# A nanobody against a PqqA binding protein, mutation by mutation

The starting design is a nanobody that sits against a PqqA binding protein from Alphaproteobacteria, using CDR2, CDR3, one CDR1 residue and part of its framework. All structures and outcomes here come from computation, and no affinity has been measured.

Target sequence: MAGAVVFGEDSVPHLPRGVRLKFDTPRDQWVLLAPERMFVLDEIAHEIIKCCDGEANVAAIVDDLSGRFEAPRDAVAKDVIALLQDFADKGVMDA

Starting nanobody: DVQLQASGGGSVQAGGSLRLSCVASQNLPDDYEMGWYRQVPGSQRERVALIKNSFILYAGSVEGRFTISRDNAKNSIYLQMNNLKPEDSAVYYCRAIRNRNYWGQGTQVTVSS

Numbering runs sequentially along each chain, rather than by an antibody scheme.

The target presents an acidic face. The binder's Lys52 forms a salt bridge with target Asp42, its Arg47 pairs with Glu43 and Glu47, and its Arg95 also pairs with Glu43. Nearby, binder Phe55 lies against a nonpolar patch formed by target Ile44, Ile48, Phe69 and Val76. The backbone of binder Ile56 hydrogen-bonds to that of target Glu70, while CDR3 reaches target Arg27 and Asp28.

## 1. F55A

F55A leaves predicted affinity about the same. The CDR2 ring touched target Ile44, Ile48, Phe69, Val76 and Asp79, whereas alanine reaches only Phe69. Binder Glu33 also loses its packing against Ile44. The ring apparently contributes less than its footprint suggests.

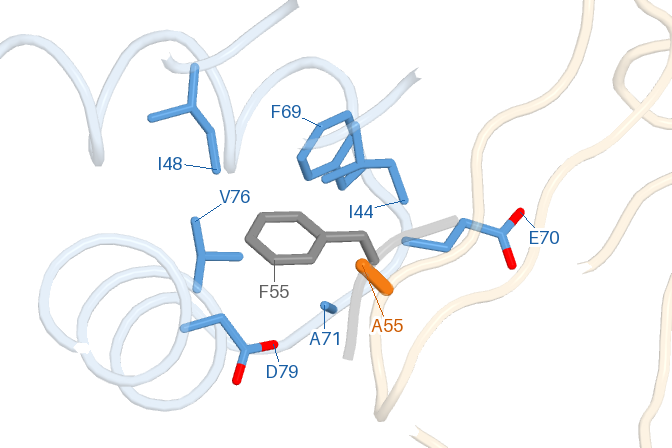
F55A near target Ile44, Phe69 and Val76, with the old side chain gray, the new one orange and target residues blue. These views use one predicted model apiece and draw its polar contacts as dashes; the text goes by what most predictions agree on, which may be fewer bonds.

## 2. F55T

With F55T, computed binding holds level. The small, partly polar threonine keeps target Ile44 and Phe69 but gives up Ile48, Val76 and Asp79. Again, covering less of the patch costs nothing evident.

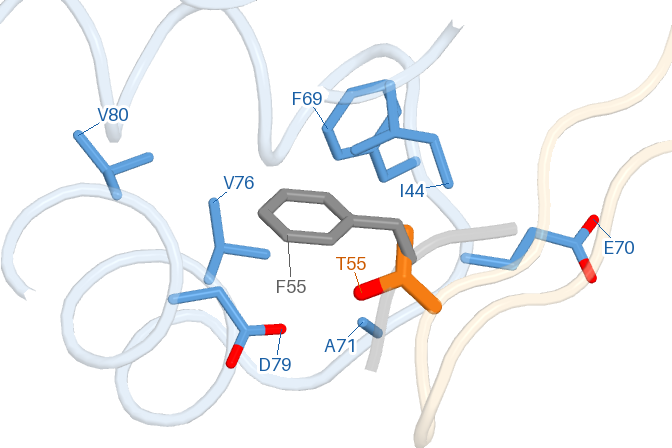
F55T beside target Ile44, Phe69 and Val76.

## 3. N101H

N101H ties with the starting design by the score. In CDR3, asparagine hydrogen-bonded to the backbone of target Arg27 and Asp28. Histidine rests against Gln29 instead, perhaps an even trade of polar bonds for packing.

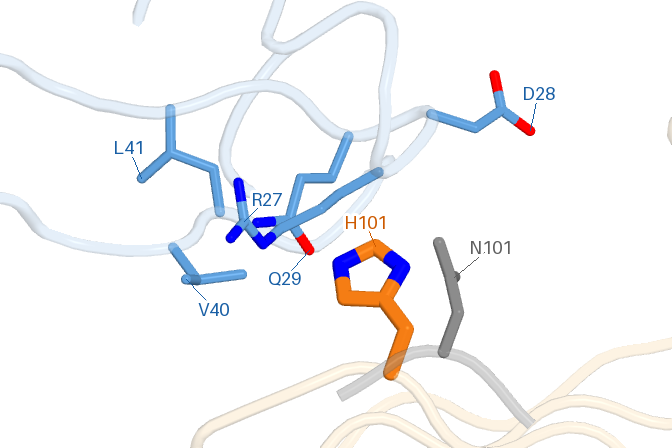
N101H with target Arg27, Asp28 and Gln29.

## 4. S54V

Predicted affinity is essentially unchanged by S54V. This CDR2 serine hydrogen-bonded to target Asp79 and the backbone of Ala75. Valine has no hydroxyl and instead makes nonpolar contact with Ala71, Ala75 and Val76, which seems to serve equally well.

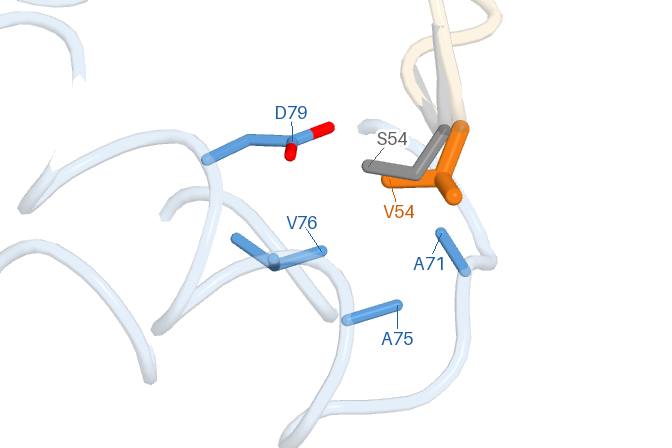
S54V against target Ala71, Ala75, Val76 and Asp79.

## 5. K52T

K52T is predicted to destabilize the complex severely. The CDR2 lysine lay along target Asp42 and Ile44 and paired its charge with Asp42. The threonine design cannot be placed reliably, so its contacts are unknown, but a short, neutral side chain could not supply that salt bridge.

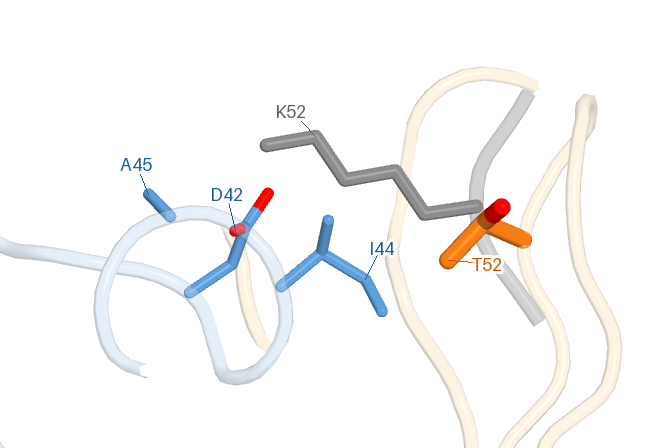
K52T near target Asp42 and Ile44.

## 6. L50I

Computed binding stays put with L50I. At this CDR2 position, isoleucine touches target Glu43 and Ile44 just as leucine did, although binder Glu33 loses its packing against Ile44. Moving the branch point seems to matter little.

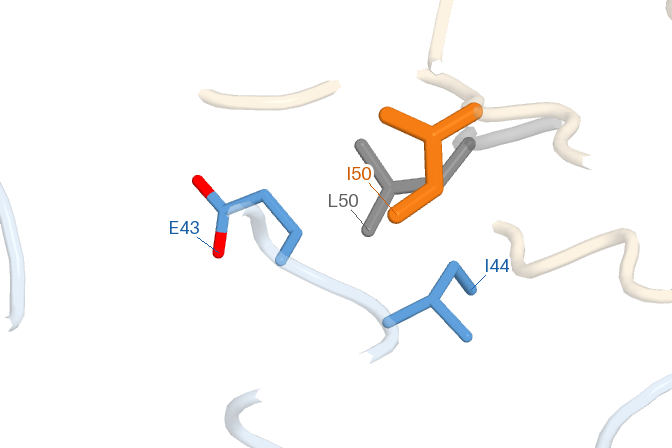
L50I beside target Glu43 and Ile44.

## 7. R98Y

R98Y makes no appreciable difference to predicted affinity. This CDR3 arginine only grazed target Val40, and tyrosine makes no lasting contact, as fits a peripheral position. The hydrogen bond from binder Tyr37 to target Glu43 disappears without apparent cost.

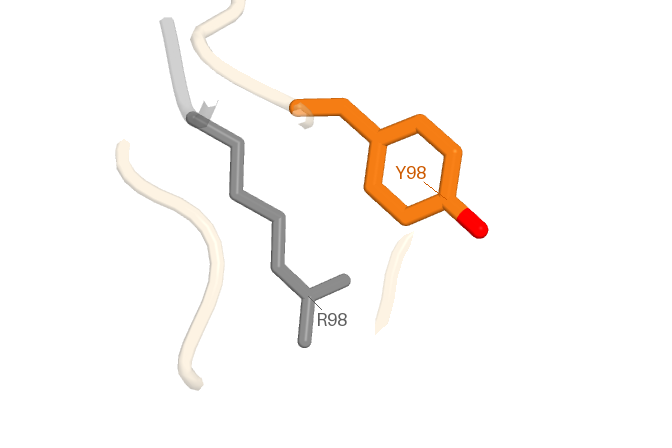
R98Y, with no target residue near enough to draw.

## 8. E33M

By the score, E33M is on a par with the running best. The CDR1 glutamate sat close to the like charge of target Asp42, but hydrogen-bonded to the backbone of Glu43 and Ile44. Methionine touches all three with neither the repulsion nor the bonds. Binder Tyr37 gains packing against Glu43, while Arg95 loses its salt bridge to it. These changes may simply cancel.

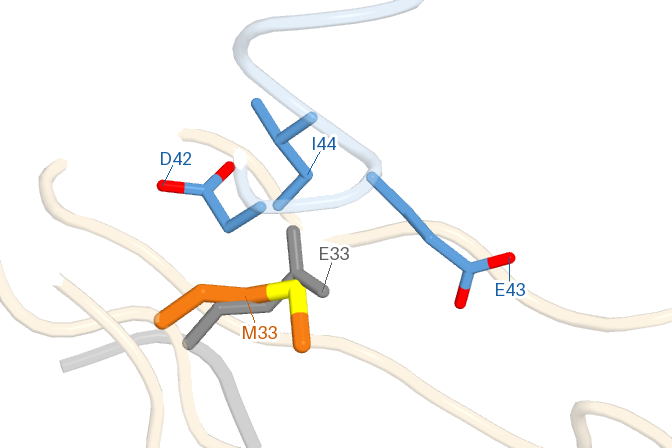
E33M against target Asp42, Glu43 and Ile44.

## 9. F55Y

F55Y is predicted to leave the complex about as stable as before. Tyrosine keeps most of the ring's contacts, trades target Ile48 for Ala71, and hydrogen-bonds to Asp79 and the Ala75 backbone. Binder Arg45 and Trp103 also engage target Asp28. The extra contacts bring no computed gain, possibly because polar groups must shed water to make them.

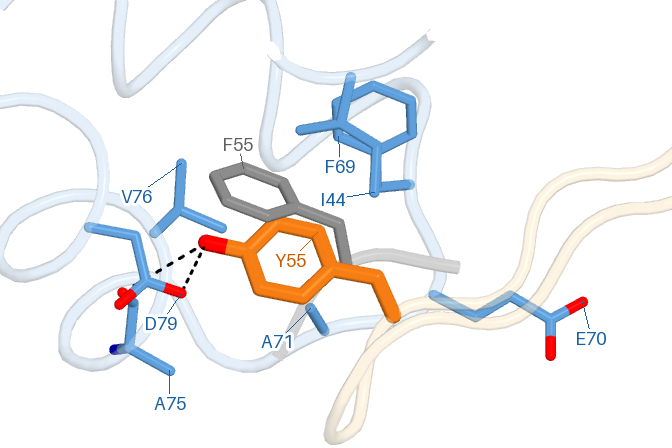
F55Y among target Ile44, Phe69, Ala75 and Asp79.

## 10. S54G

S54G has no real effect on computed binding. Glycine gives up the serine's bonds to target Ala75 and Asp79 and merely brushes Glu70. Taken with the valine result, this suggests that those bonds are dispensable.

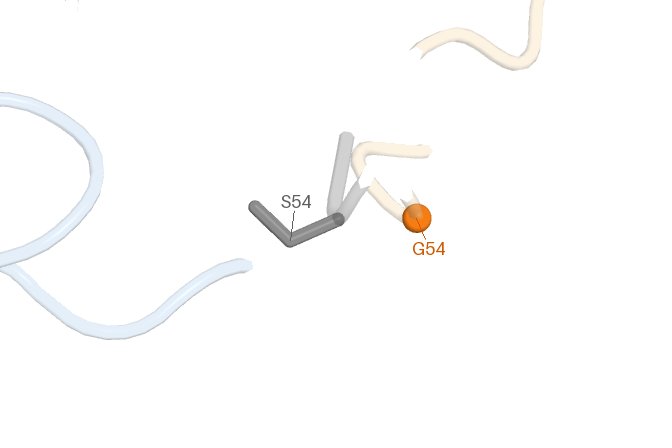
S54G, with the old binder overlaid on the new pose and no target residue close enough to draw.

## 11. F55I

Predicted affinity increases sharply with F55I, which becomes the running best. Isoleucine retains target Ile44, Phe69, Val76 and Asp79 but loses Ile48, and binder Glu33 no longer packs against Ile44. These contacts alone do not explain the gain. Plausibly, an aliphatic side chain of this size fits the patch more snugly than a flat ring, while filling space that alanine and threonine leave empty.

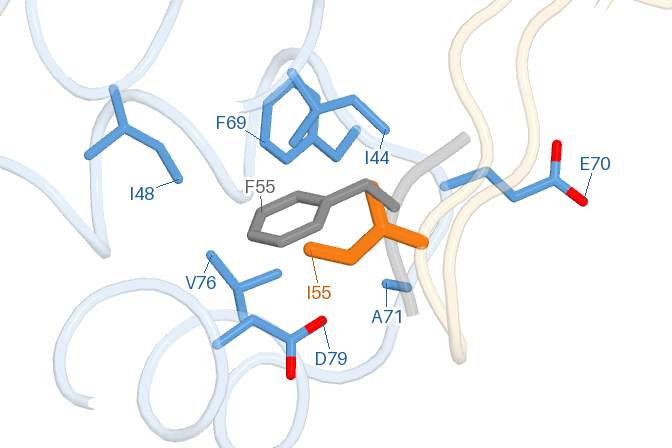
F55I among target Ile44, Phe69, Val76 and Asp79.

## 12. N101Q

N101Q, added to F55I, is predicted to stabilize the complex and is carried forward. Asparagine in this background bonded only to the backbone of target Arg27. Glutamine, one methylene longer, keeps that bond and also lies against Gln29, although binder Arg95 loses its bond to the Asp28 backbone. Histidine reached Gln29 without the Arg27 bond, so having both may be what helps.

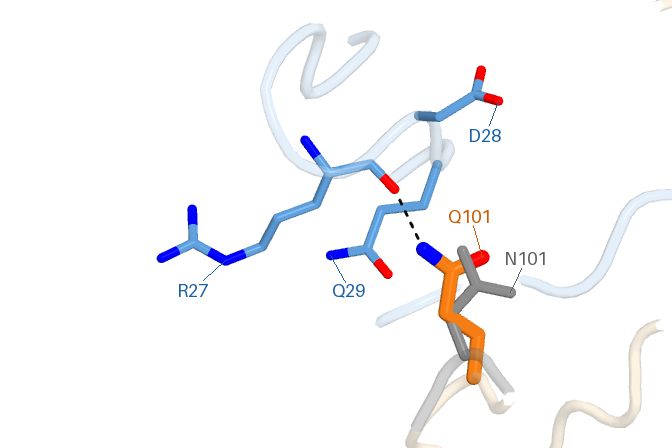
N101Q with target Arg27, Asp28 and Gln29.

## 13. K52F

Computed binding goes down steeply with K52F. Phenylalanine touches target Ile44 and Asp79 but abandons Asp42 and the salt bridge. Binder Leu57 gains contact with Ile44 as Ile55 loses it. Nonpolar bulk appears to be a poor substitute for the charge.

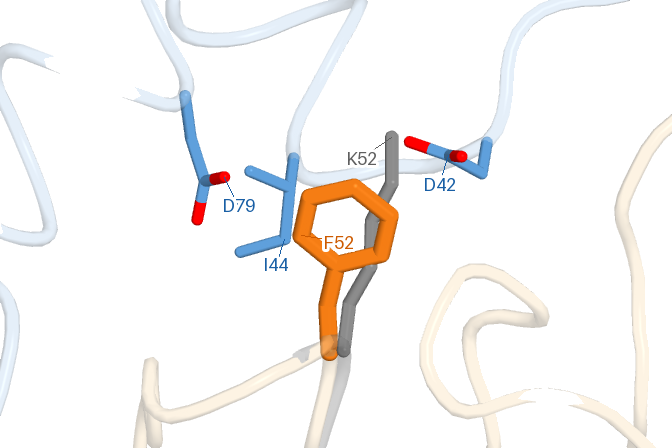
K52F near target Asp42, Ile44 and Asp79.

## 14. I55T

I55T is far inferior to the running best by the score. Threonine keeps target Ile44 and Phe69 but loses isoleucine's contacts with Ala71 and Val76. It hydrogen-bonds to Asp79, while binder Asn53 stops doing so. Both side chains are beta-branched, so isoleucine's advantage probably requires its larger nonpolar surface. Threonine matched phenylalanine earlier, but now it is compared with a higher-scoring residue.

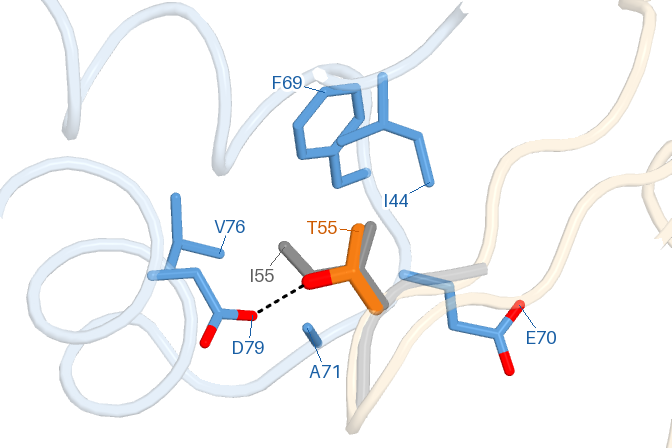
I55T beside target Ile44, Phe69, Val76 and Asp79.

## 15. L50F

With L50F, predicted affinity increases, and the running best becomes L50F+F55I+N101Q. Leucine in this background touched only target Glu43, and so does phenylalanine. Binder Leu57 gains contact with Ile44 while Lys52 loses it. The larger ring may fill space that leucine and isoleucine cannot, though the contacts leave the cause unclear.

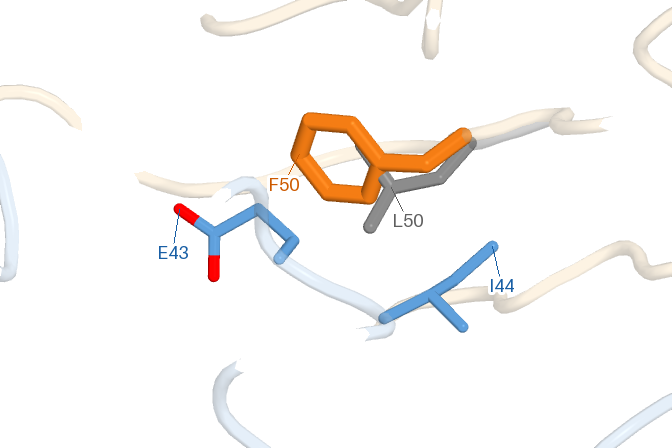
L50F beside target Glu43 and Ile44.

## 16. K52Y

Predicted affinity decreases heavily with K52Y. Lysine was still salt-bridged to target Asp42, and the tyrosine design yields no trustworthy pose. Small polar, nonpolar aromatic and polar aromatic replacements have all fared badly, pointing to the missing positive charge as the likely common cause.

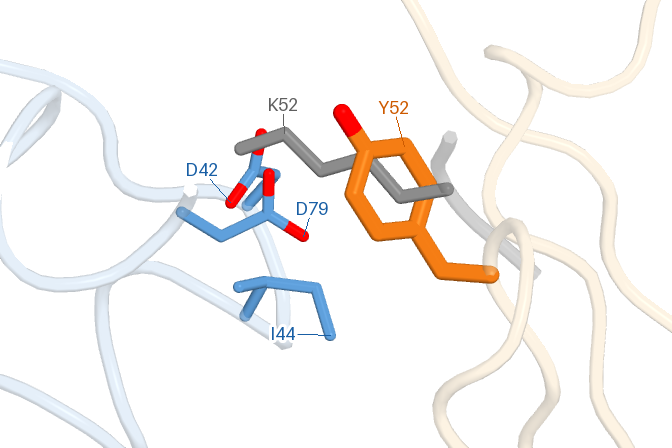
K52Y near target Asp42, Ile44 and Asp79.

## 17. F50Y

F50Y is predicted to destabilize the complex greatly. Phenylalanine rested against target Glu43, but with tyrosine the binder's placement is too uncertain to read contacts. The only addition is a hydroxyl, which may be crowded or buried without a partner.

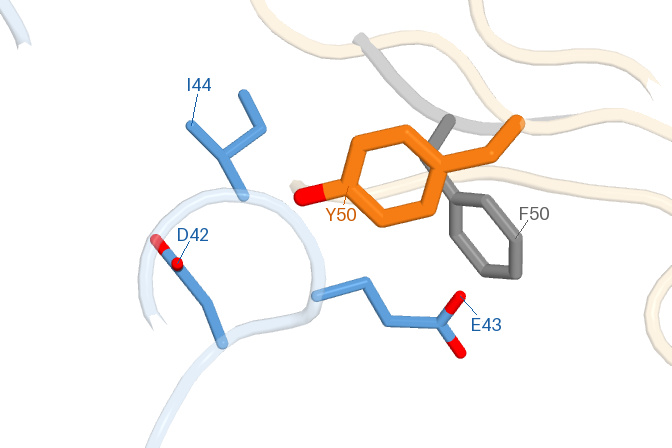
F50Y near target Asp42, Glu43 and Ile44.

## The final design

The best design overall is L50F+F55I+N101Q, far superior to the start by the score and with a confidently predicted interface.

Final nanobody: DVQLQASGGGSVQAGGSLRLSCVASQNLPDDYEMGWYRQVPGSQRERVAFIKNSIILYAGSVEGRFTISRDNAKNSIYLQMNNLKPEDSAVYYCRAIRNRQYWGQGTQVTVSS

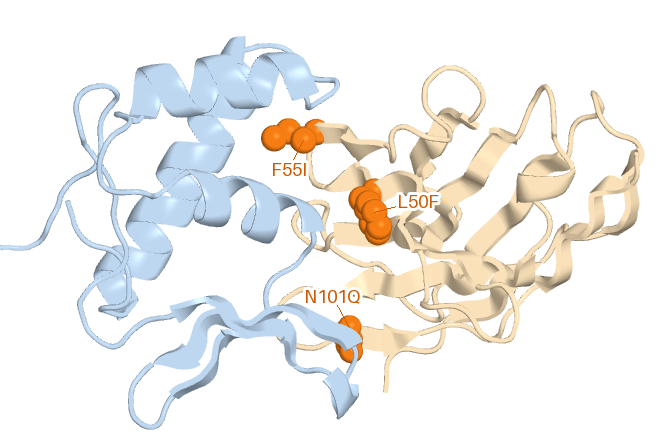
The final complex, with the target pale blue, the binder pale orange and the side chains that differ from the start as orange spheres.

## What this target wants

The predictions favor a positive charge facing target Asp42, supplied by binder Lys52. At binder position 55 they favor isoleucine, a medium-sized aliphatic side chain against target Ile44, Phe69, Ala71 and Val76. Position 50 does best with phenylalanine against target Glu43. Position 101 does best with glutamine, long enough to hydrogen-bond to both Gln29 and the Arg27 backbone of the target.

The final model also has salt bridges from binder Arg47 to target Glu43 and Glu47 and from Arg45 to Asp28, along with the Ile56 backbone bond to Glu70, though these binder residues were never mutated. Binder positions 33, 54 and 98 tolerate the replacements tried, without predicted gain.

The predictions argue against neutral residues at 52, tyrosine at 50, and exchanging Ile55 for something smaller or aromatic. They also favor looking at fit over adding contacts, since Tyr55 makes more interactions than Ile55 yet only isoleucine raises computed binding.